# Substitutions at an antibody interface with a ParB/Sulfiredoxin domain-containing protein

The target is a ParB/Sulfiredoxin domain-containing protein from Streptomyces.

Target sequence: MSAVARYRGTLPTALLSDAAIRPTEYTRWAHAHTRFARREKDAAILAGLLETIPQRGLDVPVVLGISDRYGDVYVADGHHRAVALRILRAPRFPFHWYWIKNSGVHIEERPFPYYLLTPPARTA

Starting antibody Fv, numbered sequentially along each chain: VH: QVQLVQSGAEVKKPGASVKVSCKAFGYTFTDYAIHWVRQAPGQGLEWVGWINPARGWTNYAQKFQGRVTMTRDTSISTAYMELSRLRSDDTAVYYCARLDYQKLAVDIWGQGTMVTVSS VL: DIQMTQSPSSVSASVGDRVTIACRASESSSNYLNWYQQRPGKAPQLLIYADDTLQSGVPSRFSGSGSGTDFTLTINSLQPEDFATYYCQQHDKNSMTFGGGTKLEIK

Here is the predicted structure of the unmutated complex.
């Protein structure tokens, strides 16, 4: 319970962007948007989220991970939720975060590493 | 108690360089990006660039690419902006400002540093 | 790149008036719009962030609204200390873009 409390927060939805918090299962957020719109199963999941989020908020937080290789932040789980939040232009989103190391979970006693939200421009 | 304190006014000749400092107080320096913004006399605000103090990463406005260098010294919680090959139209007040990621806005501004470039 | 156009460039108004300042982005984005106040001879100060959220300590006579490409700052019941220049601002990728400013003069 206390470790979970240290692993959670909220952030502005505008940070769900290729420049700040990138997707992992897709090259860019636009690719995730296109994929979900074209696939019947994904579109159904997204439609449900677009209906429920405005009424009840997001029930399951987005999971953020830290990339040791690139020193940046990515969505580890919740790409449909992230896409729905972006479409809705929700002001903020709830998240859980953790840092998974080569040898195990790297649990931090400190706040979320906000300084990773401004990585250098990647090669286009 | 949170504040940014900048170095004093500078008078420079064309072709010289200037290095402005920005010292952070009352917060964890490495947790927030520092943006640099300038304002020529009677003019609007112009973004110069930012530095990520934790990693030393930078991004510069294209107009300043090749003439500006942003650095920091985390041991004294200080950011620096150096502008080289100065010309008269670089005369401006230079501000440092802290980006708050929870607001996506610069919420703390330094007092500004007047840089005057004259023959 | 997003360009921000503010109008009017200046306005004169009396204490107690309602003033509206417009900011137009050259293209729609998902980024928040921020407003800054700069009093003469002072550094800018954050006034409104995330389109319509007042910064701590900002009087309720200030309000922000708008979306997409069209945003407004409204000052109800103008006070003498509101004499200042107002700037809108958005992030564009990992950079910032400011509007040209609106100078508010009190008659």
């Amino acid at each position: 319970m206390s470790a979970v409390a240290r692993y959670r927060g909220t952030l502005p939805t505008a940070l769900l962007s290729d420049a700040a918090i990138r997707p992992t299962e897709y090259t860019r957020w636009a690719h995730a948007h296109t994929r979900f719109a074209r696939r019947e199963k994904d579109a159904a999941i997204l439609a449900g989220l677009l209906e429920t989020i405005p009424q009840r908020g997001l029930d399951v937080p987005v999971v953020l991970g830290i990339s040791d290789r690139y020193g940046d932040v990515y969505v580890a789980d919740g790409h449909h939720r992230a896409v729905a939040l972006r479409i809705l232009r929700a002001p903020r989103f709830p998240f859980h975060w953790y840092w998974i190391k080569n040898s195990g979970v790297h649990i931090e006693e400190r706040p979320f590493p906000y300084y990773l939200l401004t990585p250098p421009a990647r090669t286009a | 108690q949170v504040q940014l304190v900048q170095s004093g006014a500078e008078v420079k000749k064309p072709g010289a360089s200037v290095k402005v400092s920005c010292k952070a107080f009352g917060y964890t320096f490495t947790d927030y990006a520092i943006h640099w913004v300038r304002q020529a006399p009677g003019q609007g605000l112009e973004w110069v660039g930012w530095i990520n103090p934790a990693r030393g990463w930078t991004n510069y406005a294209q107009k300043f690419q090749g003439r500006v260098t942003m650095t920091r010294d985390t041991s004294i919680s200080t950011a620096y902006m150096e502008l080289s090959r100065l010309r008269s139209d670089d005369t401006a007040v230079y501000y440092c400002a802290r980006l708050d990621y929870q607001k996506l806005a610069v919420d703390i501004w330094g007092q500004g540093t007047m840089v005057t470039v004259s023959s | 790149d997003i360009q921000m156009t503010q109008s009017p460039s200046s306005v004169s108004a009396s204490v107690g008036d309602r003033v509206t300042i417009a900011c137009r982005a050259s293209e729609s984005s998902s980024n928040y719009l921020n407003w800054y106040q700069q009093r003469p001879g002072k550094a800018p100060q954050l006034l409104i962030y995330a389109d319509d959220t007042l910064q701590s300590g900002v009087p309720s006579r200030f309000s922000g609204s708008g979306s997409g490409t069209d945003f407004t700052l409204t000052i109800n019941s103008l006070q003498p200390e509101d004499f200042a220049t107002y700037y809108c601002q958005q992030h564009d990728k990992n950079s910032m873009t400011f509007g040209g400013g609106t100078k508010l003069e009190i008659k």

All structures and outcomes are computed rather than measured, each effect coming from a comparison of predicted interfaces.

## The heavy-chain loops around target Y114 and Y115

The first mutant combines heavy-chain D31F and Y101P. D31 grazes target Y114 and Y115, while Y101 lies against target Y114, L117 and T118 and hydrogen-bonds to T118. Predicted binding under these substitutions is greatly impaired, so the starting design remains the parent sequence. No reliable pose emerges. Proline removes the aromatic ring and may distort CDR-H3, although either change could be responsible.

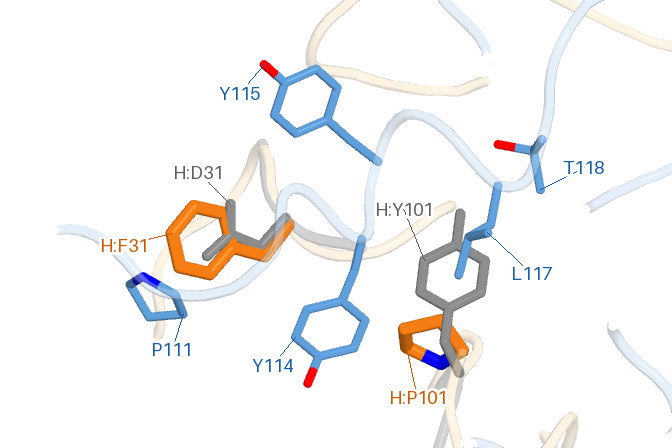
Heavy-chain Y101P and D31F laid onto the parent pose, with old side chains gray, new ones orange, and target residues including Y114, Y115 and T118 blue. In every panel, a dashed line is a polar contact in that particular model; some don't hold up in repeat predictions, and the text doesn't count them.

In CDR-H2, heavy-chain A54Y and W57F alter an alanine touching target Y115 and a tryptophan spanning target G71, T118, P119 and P120. With this pair, affinity is expected to decrease, and the parent is kept. The new contacts are uncertain, but tyrosine may crowd its site, or phenylalanine may cover the prolines less fully.

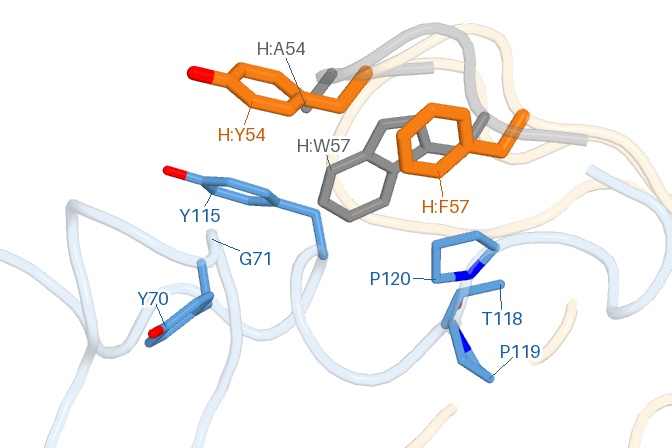
Heavy-chain W57F and A54Y near target G71, Y115, T118, P119 and P120.

Heavy-chain R55N and Q102L come next. R55 rests on target Y115, and Q102 hydrogen-bonds to target R92, Y114 and the T10 backbone. For this mutant, modelled binding gets much worse, and the complex cannot be placed with confidence. Leucine has no side-chain donor or acceptor, which plausibly costs polar contacts, though R55N may contribute.

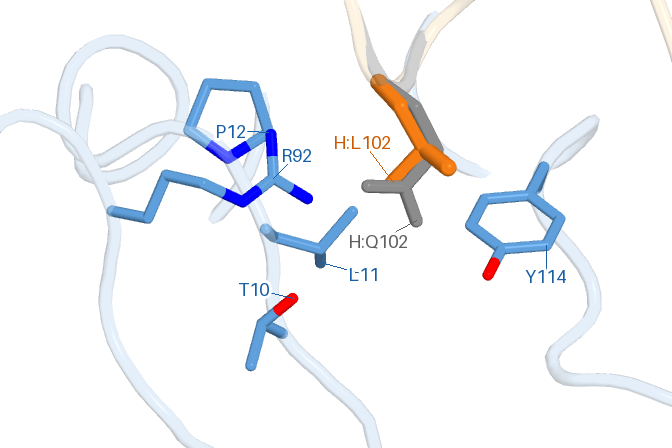
Heavy-chain Q102L laid onto the parent pose beside target T10, R92 and Y114.

## CDR-H3 and CDR-L1 around target P12

Heavy-chain Y101L replaces the ring that meets target Y114, L117 and T118. Its partner, light-chain Y32F, alters a tyrosine that contacts target P12 and P91 and hydrogen-bonds to the P91 backbone. Binding under the pair is predicted to be severely impaired. No dependable geometry results, and the loss of the heavy-chain ring cannot be separated from that of either hydroxyl.

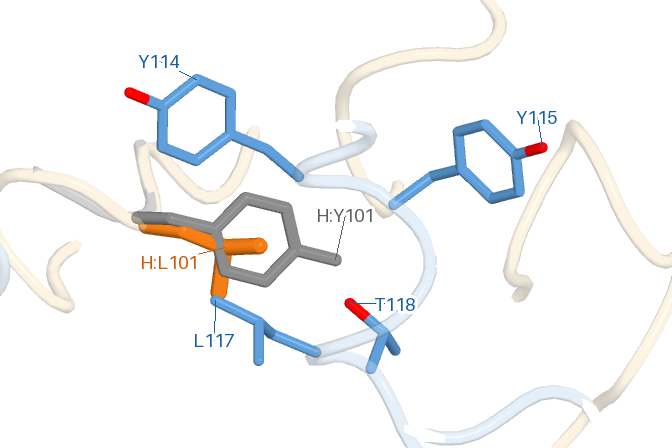
Heavy-chain Y101L with target Y114, Y115, L117 and T118.

Heavy-chain Q102L returns with light-chain Y32M, changing the glutamine bonded to target T10, R92 and Y114 and the tyrosine against target P12 and P91. In this event, computed affinity falls sharply, again without a trustworthy pose. Both mutants carrying Q102L fare badly, which suggests a need for the amide without isolating it.

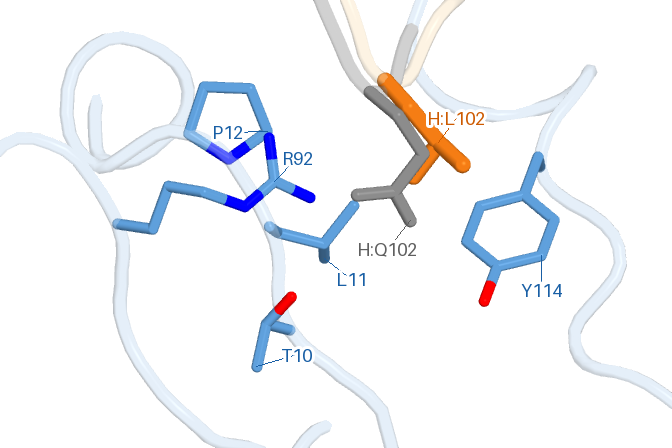
Heavy-chain Q102L among target T10, P12, R92 and Y114.

Heavy-chain D31K reverses a charge at the fringe of target Y114 and Y115, while light-chain Y32W enlarges the ring beside target P12 and P91. Here predicted binding gets worse, and the starting design is still the parent. The indole may fit poorly, but the uncertain pose leaves the cause open.

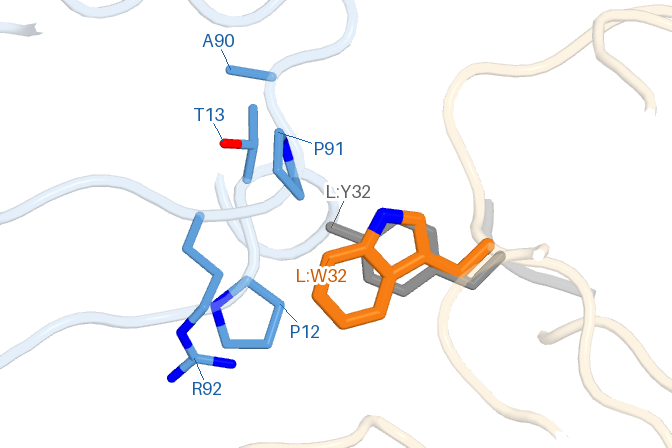
Light-chain Y32W near target P12, P91 and R92.

Light-chain S30Q and Y32S lengthen a serine that skims target A14 and R89 and shorten the tyrosine on target P12 and P91. Predicted binding under these substitutions is improved, and both enter the parent sequence. Light-chain Q30 reaches target R86, light-chain S32 only brushes target A14 and R89, and heavy-chain Q102 gains packing against target Y114. The light-chain tyrosine is thus dispensable in this setting. The gain may reflect glutamine's reach, the room left by serine, or both.

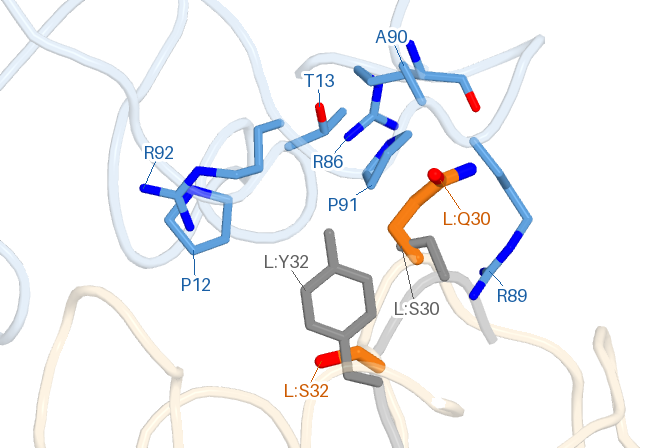
Light-chain Y32S and S30Q with target P12, R86, R89 and P91.

## The nonpolar contacts of CDR-H3

Heavy-chain Y101F and L104N are made on the new parent. There Y101 contacts target Y114, Y115, L117 and T118, still hydrogen-bonding to T118, and L104 sits against target P12, A14 and L15. With both replaced, affinity is expected to drop steeply. No credible pose is found. Removing the hydroxyl and placing an amide on a nonpolar patch are both plausible costs.

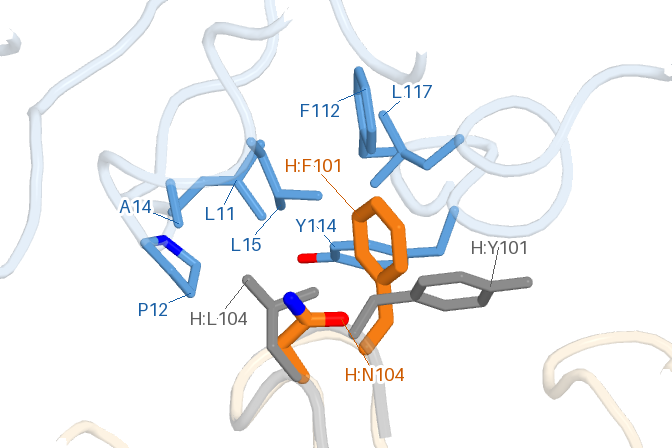
Heavy-chain Y101F and L104N laid onto the parent pose near target P12, L15, Y114 and L117.

Heavy-chain T30N, at a residue in marginal contact with target Y115, accompanies heavy-chain Y101L, which removes the ring from target Y114, Y115, L117 and T118. For this pair, modelled binding gets much worse and the arrangement is unresolved. Every mutant lacking heavy-chain Y101 has fared poorly, implying that it matters, although each carries a second substitution.

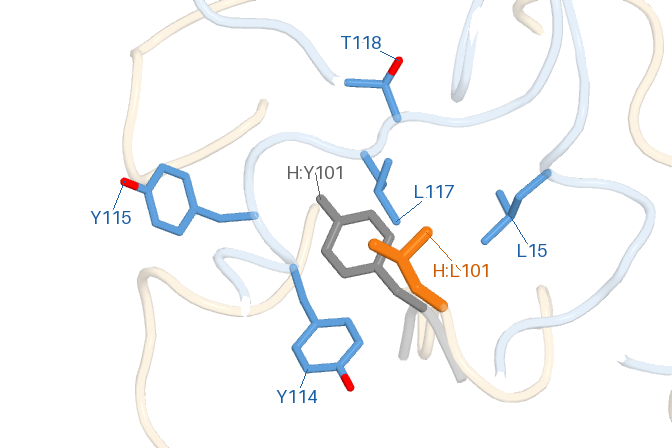
Heavy-chain Y101L beside target L15, Y114, Y115, L117 and T118.

Heavy-chain A54M and L104V enlarge the residue on target Y115 and shorten the one on target P12, A14 and L15. Computed binding under this combination is strongly impaired. With no reliable structure to inspect, crowding by methionine and insufficient reach by valine both remain possible.

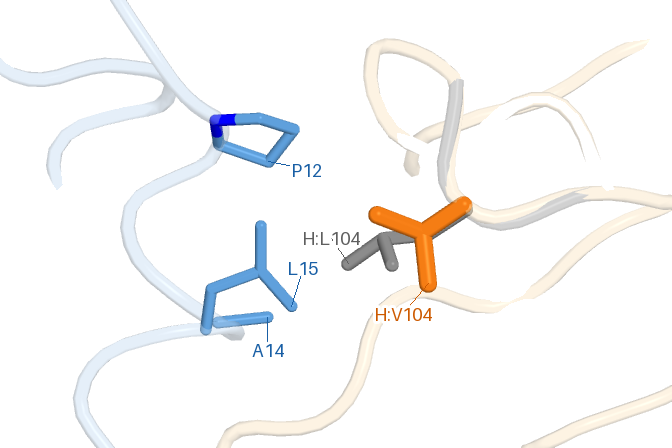
Heavy-chain L104V laid onto the parent pose by target P12, A14 and L15.

Heavy-chain L104I alone exchanges the leucine against target P12, A14 and L15 for its isomer. In this case, predicted affinity decreases greatly, and the pose becomes uncertain. Since size and hydrophobicity hardly change, shape is the likely issue: branching nearer the backbone may suit neither the patch nor the loop.

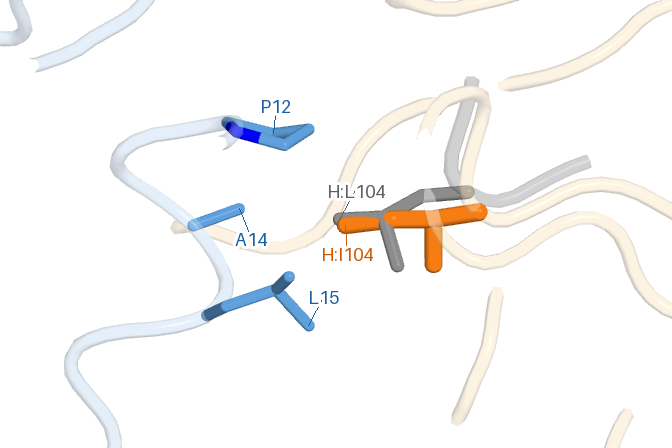
Heavy-chain L104I facing target P12, A14 and L15.

## The light-chain edge near target R86 and R89

Heavy-chain V106L changes a residue with no consistent target contact, and light-chain Q30D changes the glutamine lying along target R86. When it comes to this pair, modelled binding gets far worse, leaving no well-defined complex. Aspartate might seem suited to an arginine, but it is shorter and costly to desolvate. The leucine could instead disturb CDR-H3 indirectly.

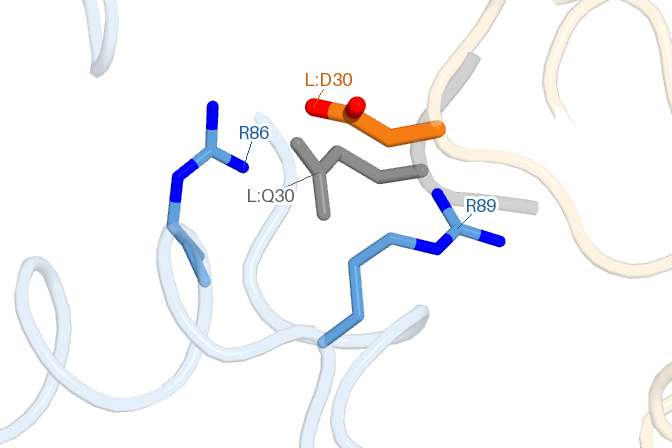
Light-chain Q30D with target R86 and R89.

Light-chain D51Q neutralizes a CDR-L2 aspartate that forms a salt bridge with target R89. Predicted binding under this substitution is roughly preserved, and the parent is retained. The glutamine makes no lasting target contact, but light-chain S28 gains a hydrogen bond to target R89, perhaps offsetting the lost bridge.

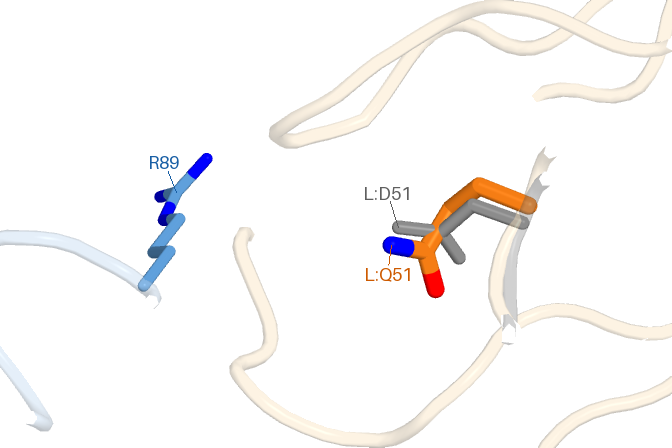
Light-chain D51Q beside target R89.

Light-chain N31R replaces an asparagine in glancing contact with target A14 and R89. With arginine here, affinity is expected to increase, and the mutant becomes the parent sequence. Light-chain R31 lies against target R89 and P91, suggesting that its long side chain offers enough packing to outweigh the nearby like charge. Light-chain Q30 adds contact with target A14, and light-chain N94 meets target A19 and hydrogen-bonds to its backbone. Heavy-chain Q102 loses its packing against target Y114.

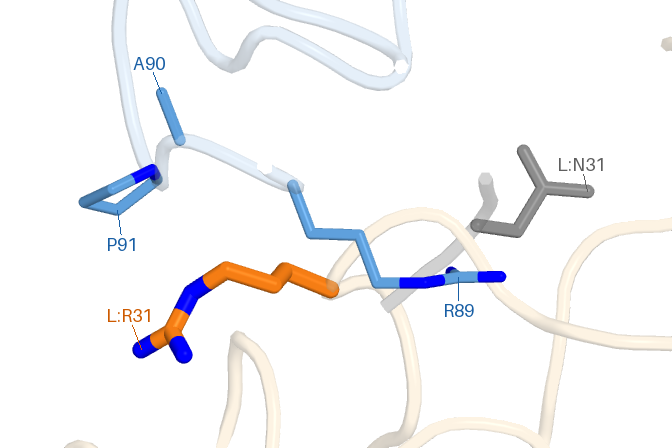
Light-chain N31R near target R89, A90 and P91, with the earlier binder laid onto the mutant's pose.

## The target's C-terminal stretch and the region around its L15

Heavy-chain N52V removes an amide hydrogen-bonded to target T118 and the Y115 backbone, while light-chain N94R replaces the asparagine at target A19. For this mutant, predicted binding gets much better, and both substitutions are carried forward. Heavy-chain V52 nestles against target Y115 and T118. Light-chain R94 extends across target A19, P120 and A121 and hydrogen-bonds to the P119 backbone, while light-chain R31 loses its packing with target R89. Broader packing probably outweighs the lost hydrogen bonds, though neither substitution can be credited alone.

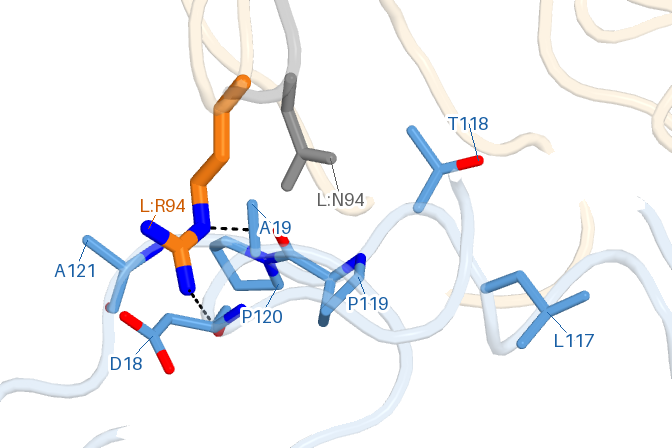
Light-chain N94R with target A19, P119, P120 and A121.

Heavy-chain L104T places a small polar residue where leucine now contacts target L15. Binding under this substitution is predicted to be greatly impaired, and the parent stands. The new contacts cannot be assigned, but threonine branches near the backbone like valine and isoleucine, consistent with a preference for leucine's shape.

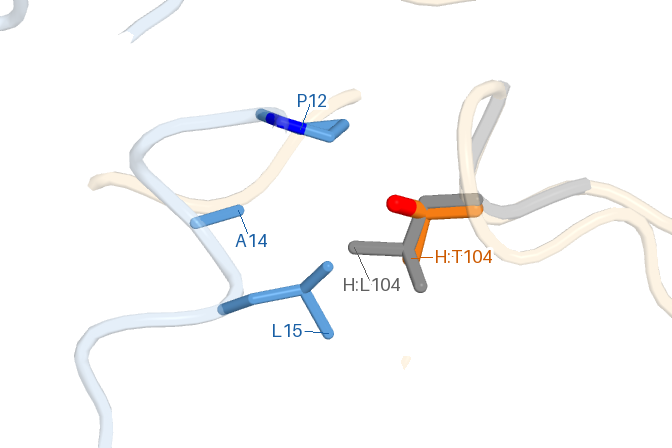
Heavy-chain L104T laid onto the parent pose near target P12, A14 and L15.

## The interface as a whole

The best design carries heavy-chain N52V and light-chain S30Q, N31R, Y32S and N94R. Its interface is confidently modelled, and its predicted binding is far better than that of the starting design.

Final sequence: VH: QVQLVQSGAEVKKPGASVKVSCKAFGYTFTDYAIHWVRQAPGQGLEWVGWIVPARGWTNYAQKFQGRVTMTRDTSISTAYMELSRLRSDDTAVYYCARLDYQKLAVDIWGQGTMVTVSS VL: DIQMTQSPSSVSASVGDRVTIACRASESSQRSLNWYQQRPGKAPQLLIYADDTLQSGVPSRFSGSGSGTDFTLTINSLQPEDFATYYCQQHDKRSMTFGGGTKLEIK

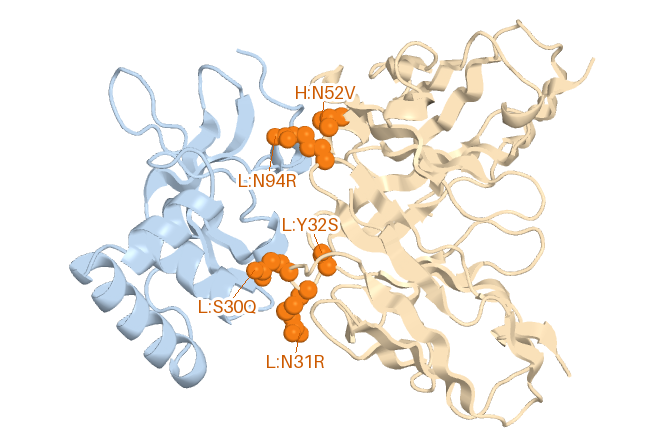
The final complex, with the target pale blue, the binder pale orange, and side chains that differ from the start as orange spheres.

The predictions favor an aromatic and aliphatic surface over target Y114 to P120, supplied by heavy-chain A33, W50, V52, A54, W57 and Y101 and flanked by heavy-chain R55. They also favor keeping heavy-chain Q102, a polar link to target T10, R92 and Y114, and heavy-chain L104 against target L15. The leucine has the most direct support, from single substitutions.

On the light chain, the predictions favor long side chains able both to pack and to hydrogen-bond: Q30 at target A14 and R86, R31 at target P91, and R94 at target A19 and P119 to A121. Serine suffices at light-chain position 32 alongside Q30, and the salt bridge from light-chain D51 appears optional.

The clearest thing to avoid is a beta-branched residue at heavy-chain position 104. On the weaker evidence of paired substitutions, the predictions also disfavor replacing heavy-chain Y101 or Q102, enlarging heavy-chain A54, and placing aspartate at light-chain position 30.